# A minibinder on the strands of a LAGLIDADG homing endonuclease domain

The target is a homing endonuclease LAGLIDADG domain-containing protein from Candidatus Magasanikbacteria.

Target sequence: MVSCETKKSNLELSDEFVAGVISVCGTFFHTSTARTEQFGFQIKLPSENEVLLSKIRDAIGLKNRIHLVSSAKTRYVILTVRSRSDLKSKIIPFIDDRICGHKLKSYLNWKRLLIKSSAQHTI

Starting binder: SLREIIREARAAGERAETEEEAERIFSRYGKIFYEQAMMENNEDASLEADFLQAVDEVLDDIRARQ

Structure prediction before any mutation:
Amino acid sequence: MVSCETKKSNLELSDEFVAGVISVCGTFFHTSTARTEQFGFQIKLPSENEVLLSKIRDAIGLKNRIHLVSSAKTRYVILTVRSRSDLKSKIIPFIDDRICGHKLKSYLNWKRLLIKSSAQHTI
Amino acid sequence: SLREIIREARAAGERAETEEEAERIFSRYGKIFYEQAMMENNEDASLEADFLQAVDEVLDDIRARQ
């Protein structure tokens, strides 16, 4: 059983708690077409987690809207980040030394591709 | 196609005069988008993100006019 002291710490989320949520629930996506390359980060949670997702957004330092969507069975809250500036200056610095678990390898590959895409020419 | 739904949603939302009107339009198109994605068995996060980006851009434009 979790103690009462642990309940109080959950009111203000630690960076490691947030990284834990991202490590399990985050999606790092990459789409490449003939002309463009698109990267993104997404967290999609059941709508009961709107406050939690808002605190996660704030901990990362993002200002993106949190969208409420309905599919046939479930209502979700979604935080999506597509800006390469935000991915490189907010997402990567936040998660890079904190991500763990089964998404670590795919995150590192996604990060490598994102950085390579951004650095194609340096003058 | 899902990209056509996104284009139609953006066009309809751009005609809205208020954030509330745009939100109603995007709620309707959201249902269409997710129903179509389910029928296609398409879980592509990038297409979902494209739809939500269109929503954000329209709402930002409306807010900027206030």

The 66-residue binder lays its third helix across the target's strands and neighboring loops. Binder A45, S46 and A49 rest on target F29, and binder L52 on target H67 and I78. Acidic binder residues meet basic target ones: E48 pairs with K44, D50 with R82, and D56 and D60 with R65. The second helix adds contacts through Y34 and M38.

All structures and binding outcomes here are computed predictions, not measurements. Each step alters the binder and is compared with the parent, the best design up to that point.

## L52N

L52N is predicted to bind worse. Leucine, midway along the third helix, lies against target H67 and I78, while asparagine keeps only H67. A shorter, polar side chain probably covers this hydrophobic spot poorly, and leucine stays.

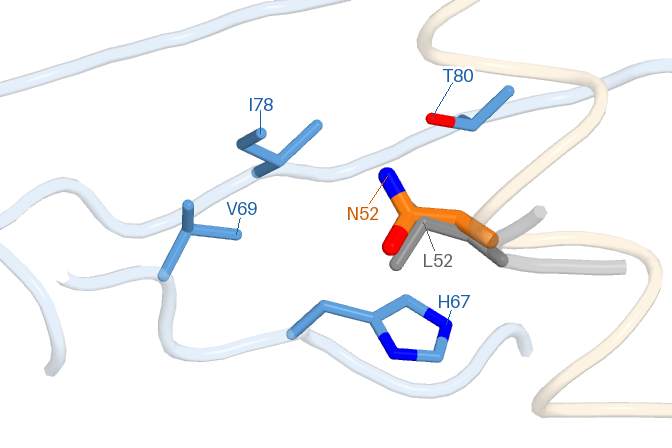
L52N near target H67, V69, I78 and T80, with the old side chain gray, the new one orange and target residues blue. Throughout, dashed lines are the polar contacts of just the one model drawn; the discussion ignores those that don't recur across predictions.

## D56E

D56E brings a predicted loss. Aspartate forms a salt bridge and a backbone hydrogen bond with target R65, and a hydrogen bond with target H67. Glutamate keeps the bridge and touches both residues, but the hydrogen bonds vanish, as does binder L59's contact with R65. Length seems to matter as well as charge, and D56 remains.

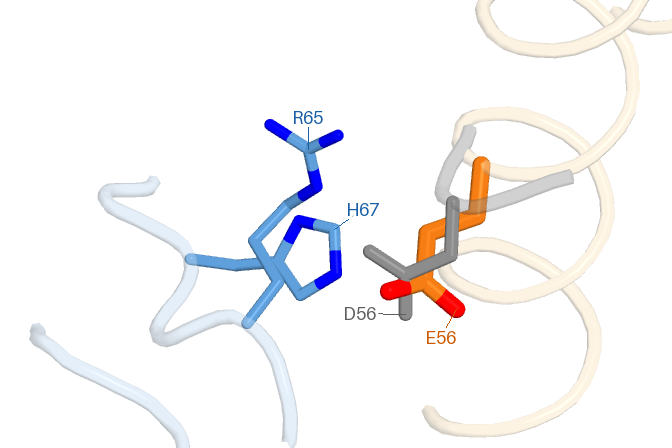
D56E beside target R65 and H67.

## E35D/A49S

E35D/A49S ranks better and becomes the parent. Serine keeps alanine's packing against target F29 and R82 and adds hydrogen bonds to target Q38 and R82. Binder S46 and D50 now bond to Q38 too. On the second helix, E35 has no stable contact and D35 only grazes target S71 and A72. The polar network is the likelier source of the gain, though neither substitution is tested alone.

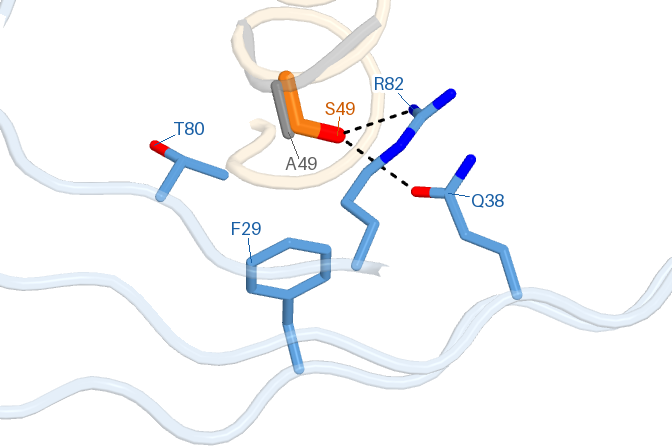
A49S among target F29, Q38, T80 and R82.

## D50Q/Q53K

D50Q/Q53K is predicted to bind far worse, and the model cannot place the binder reliably. In the parent, D50 bonds to target Q38 and pairs with target R82, which Q53 also touches. Removing an acid and adding a base beside this arginine may turn attraction into repulsion. The pair is dropped.

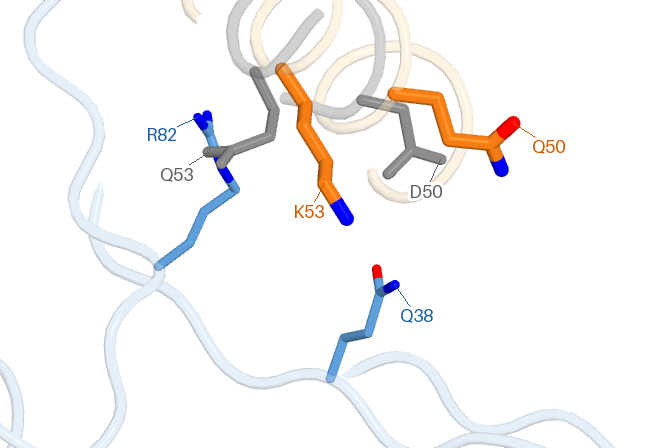
D50Q/Q53K with target Q38 and R82.

## D50E

D50E is expected to hurt. The charge is unchanged, yet glutamate merely brushes target Q38 and R82, and binder S46 and S49 lose their bonds to Q38. A new contact between binder Y34 and target S71 does not compensate. The network appears to need aspartate's shorter reach, so D50 stays.

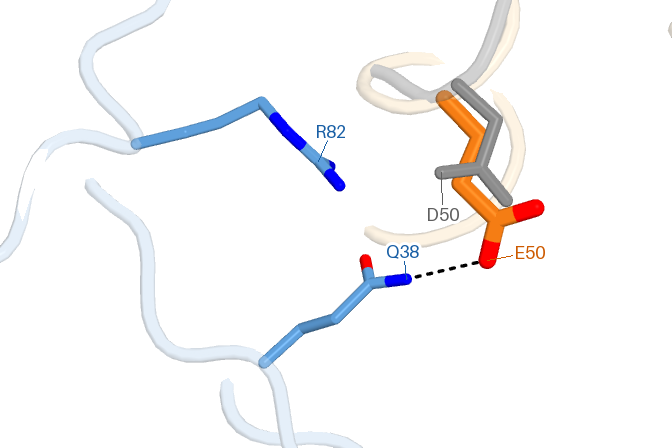
D50E next to target Q38 and R82.

## E48R/D56E

E48R/D56E gives a large predicted loss, leaving no dependable binding mode. The parent's E48 pairs with target K44, bonds to target Q42 and lies against target I78. Arginine would put a positive charge beside that lysine. Since D56E alone costs less, E48R probably adds to the damage. Neither is kept.

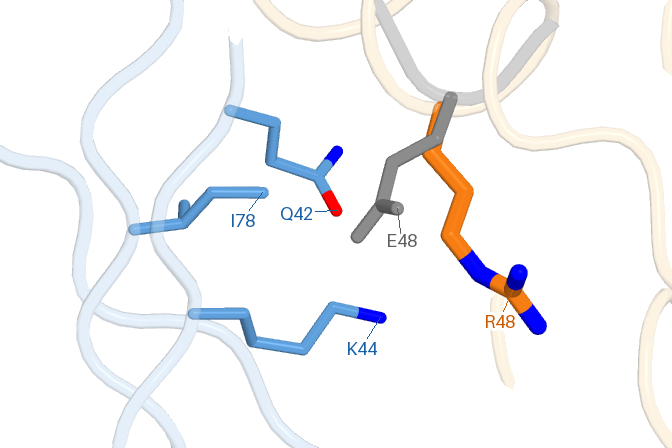
E48R overlaid on the parent's pose, with target Q42, K44 and I78.

## L52I/V55K

L52I/V55K is predicted to bind better and is carried forward. Isoleucine preserves leucine's contacts with target H67 and I78. Lysine lies against H67, as valine does, but also forms a hydrogen bond to it. Binder D56 gains packing on H67 while giving up its backbone bond to target R65. Lysine's added bond may explain the gain, although this step cannot separate the two substitutions.

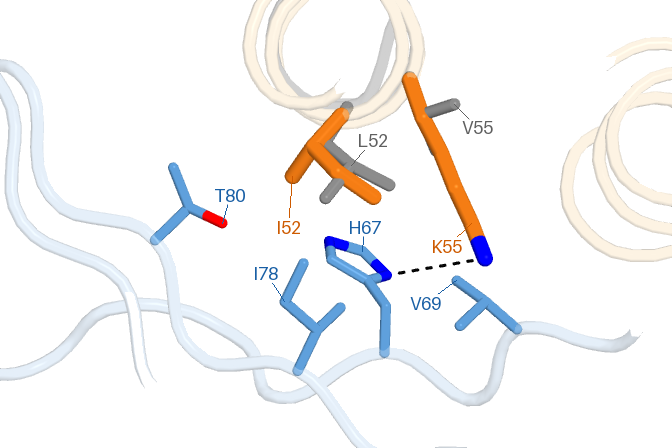
L52I/V55K with target H67, V69, I78 and T80.

## D56Y

D56Y ranks far worse, and the binder adopts a different pose. Aspartate's links to target R65 and H67 are gone. Tyrosine instead rests on target T27, F28 and F29 and bonds to the backbone of target H30. A bulky, neutral ring apparently cannot hold the original arrangement, so the parent stands.

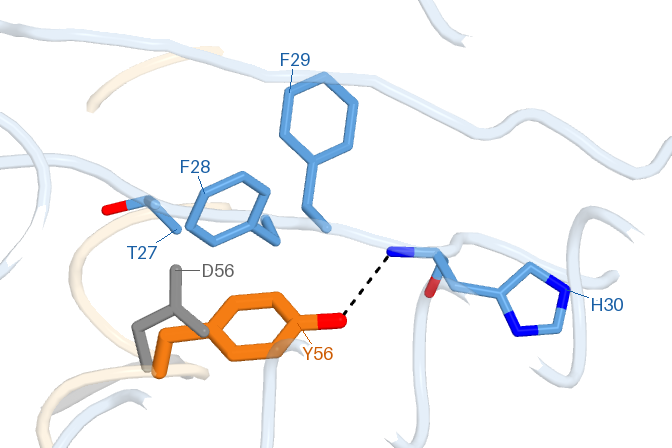
D56Y with the parent overlaid on the new pose, near target T27, F28, F29 and H30.

## D50L/D56H

D50L/D56H is predicted to be very harmful, and no convincing complex emerges. The pair removes the aspartates that face target R82 and R65. Leucine cannot form side-chain hydrogen bonds and histidine carries no negative charge, so either could be responsible. Both aspartates are retained.

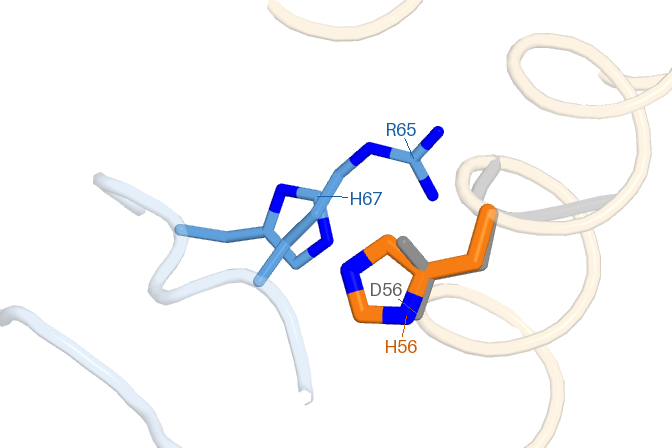
D56H overlaid on the parent's pose, beside target R65 and H67.

## Y34V

Y34V yields a predicted gain and becomes the parent. Tyrosine, on the second helix, touches target V69 and S71, whereas valine touches S71 and Y76. Binder K31 now reaches S71 and binder E48 packs against Y76, though binder D35 loses a bond to the backbone of target A72. The smaller side chain may let this edge of the interface settle more snugly.

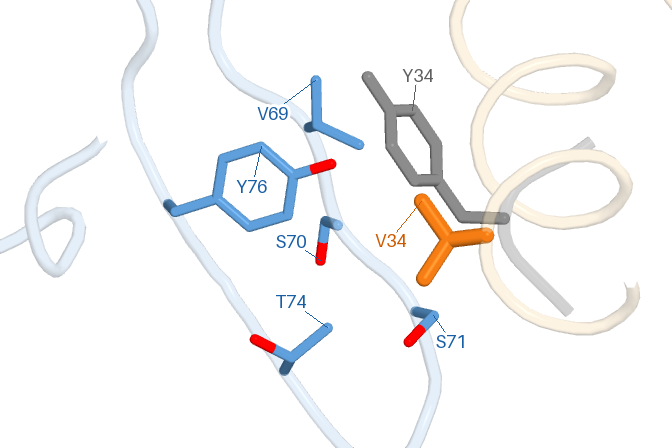
Y34V near target V69, S70, S71, T74 and Y76.

## A45D/D61R

A45D/D61R ranks worse and is set aside. Aspartate trades alanine's packing on target F29 for a hydrogen bond to target T27 and a salt bridge with target K44. Meanwhile, binder S46 loses its bonds to target T31 and Q38, and binder S49 its bond to Q38. Position 61 makes no lasting contact in either form. This suggests, without isolating A45D, that the new bonds are worth less than the arrangement they disturb.

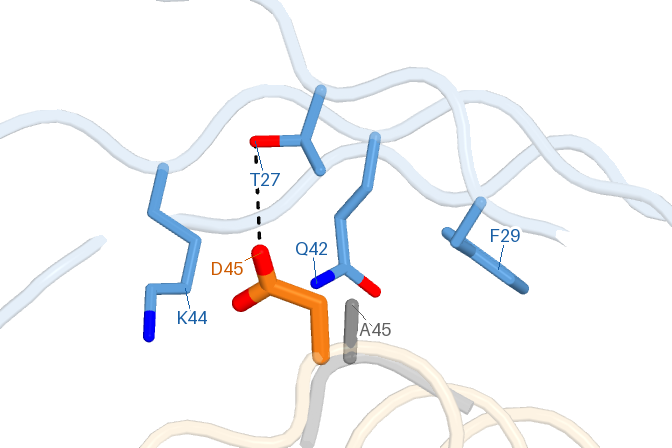
A45D among target T27, F29, Q42 and K44.

## V34P/D60E

V34P/D60E is expected to hurt badly. Valine's contacts with target S71 and Y76 give way to a faint touch on target K44, and the salt bridge from position 60 to target R65 fades to a marginal contact. The binder shifts, bringing its M39 and N42 to target T27 and F29. Proline may distort the second helix, but glutamate could also contribute. Both are discarded.

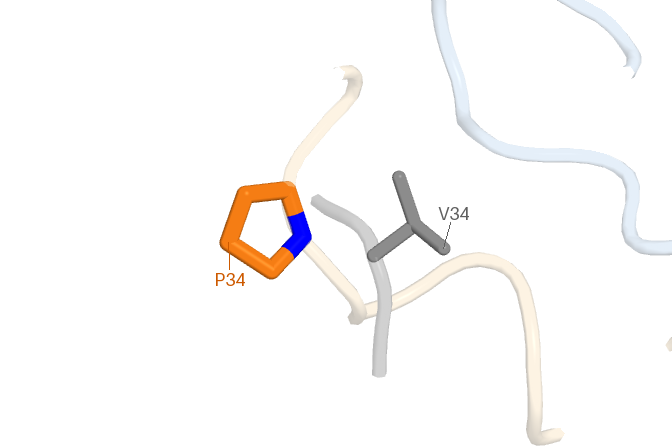
V34P with the parent overlaid on the new pose, where no target residue is close enough to be drawn.

## D56K

D56K is predicted to bind much worse, with no reliable placement on the target. Lysine replaces the acid that links target R65 and H67 with a long, positive side chain, which R65 would probably repel. D56 stays.

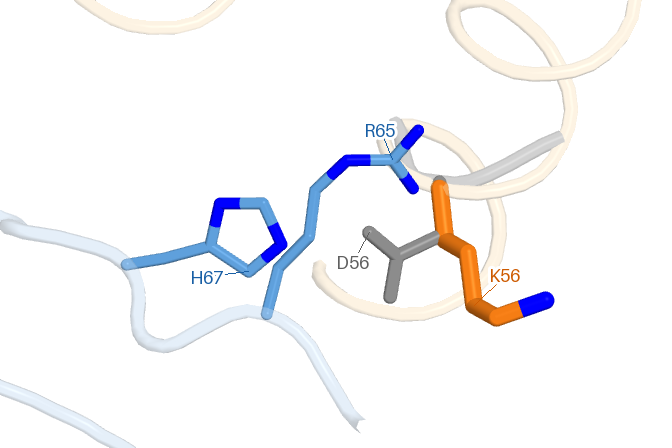
D56K overlaid on the parent's pose, with target R65 and H67.

## K55V

K55V, a return to the starting residue, produces a predicted loss. Valine still touches target H67 but cannot hydrogen-bond to it. This single change supports a role for lysine in the earlier L52I/V55K gain, and K55 is kept.

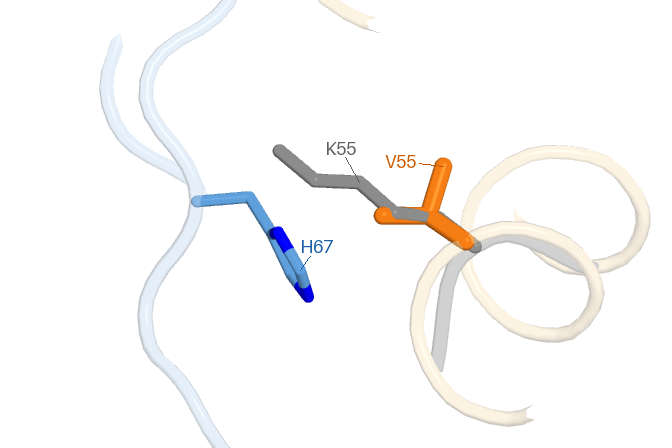
K55V against target H67.

## K55S

K55S is predicted to be harmful. Serine is polar but scarcely reaches target H67. Binder I52 loses target I78 and binder D56 stops packing on H67, although binder V34 picks up target V69. Taken with valine, this suggests that the position benefits from both length and a polar tip, so lysine remains.

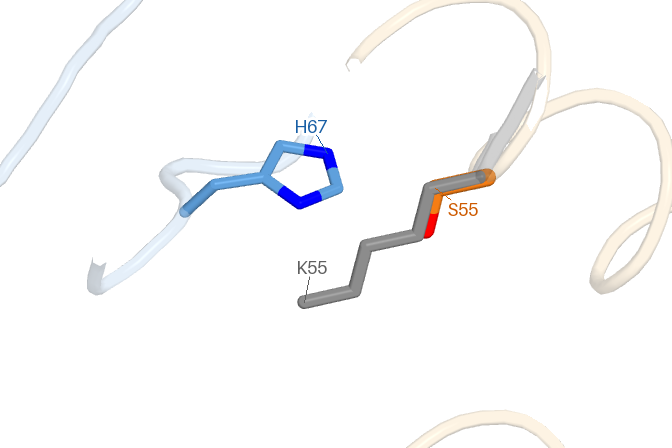
K55S beside target H67.

## D35S/D56N

D35S/D56N ranks far worse and has no trustworthy pose. The parent's D35 only grazes target S71, whereas its D56 engages target R65 and H67. Asparagine has nearly aspartate's shape without its charge, so the lost salt bridge is the likelier cause, though D35S cannot be excluded. The parent is unchanged.

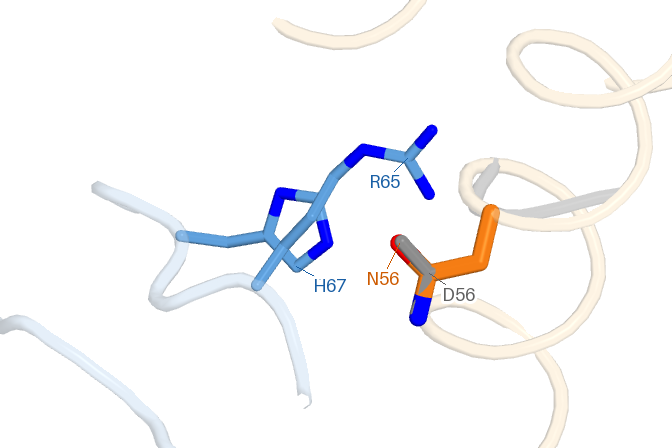
D56N overlaid on the parent's pose, near target R65 and H67.

## The final design

The best design carries Y34V/E35D/A49S/L52I/V55K. It is predicted to bind far better than the start, with a confidently modelled interface.

Final binder: SLREIIREARAAGERAETEEEAERIFSRYGKIFVDQAMMENNEDASLESDFIQAKDEVLDDIRARQ

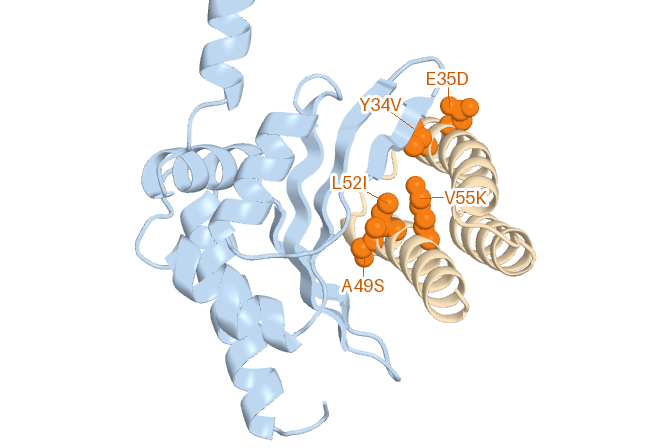
The final complex, with the target pale blue, the binder pale orange and side chains that differ from the start as orange spheres.

## What the target wants

The predictions favor a helix that presents acids to the target's basic residues: binder D50 to R82, D56 to R65 and H67, and, on less direct evidence, E48 to K44 and D60 to R65. At 50 and 56, even glutamate ranks below aspartate, and every variant that removes either charge fares far worse.

Around these pairs, the favored binder has small residues at 45, 46 and 49 over target F29, with the two serines bonding to target Q38. Position 52 suits leucine or isoleucine against target H67 and I78, and position 55 suits a lysine that both covers H67 and bonds to it. On the second helix, compact valine at 34 is preferred to tyrosine.

The predictions argue against lengthening, neutralizing or reversing the key aspartates, putting asparagine at 52, or shortening the lysine at 55. Arginine at 48, aspartate at 45 and proline at 34 also look risky, though each appears only in a double substitution.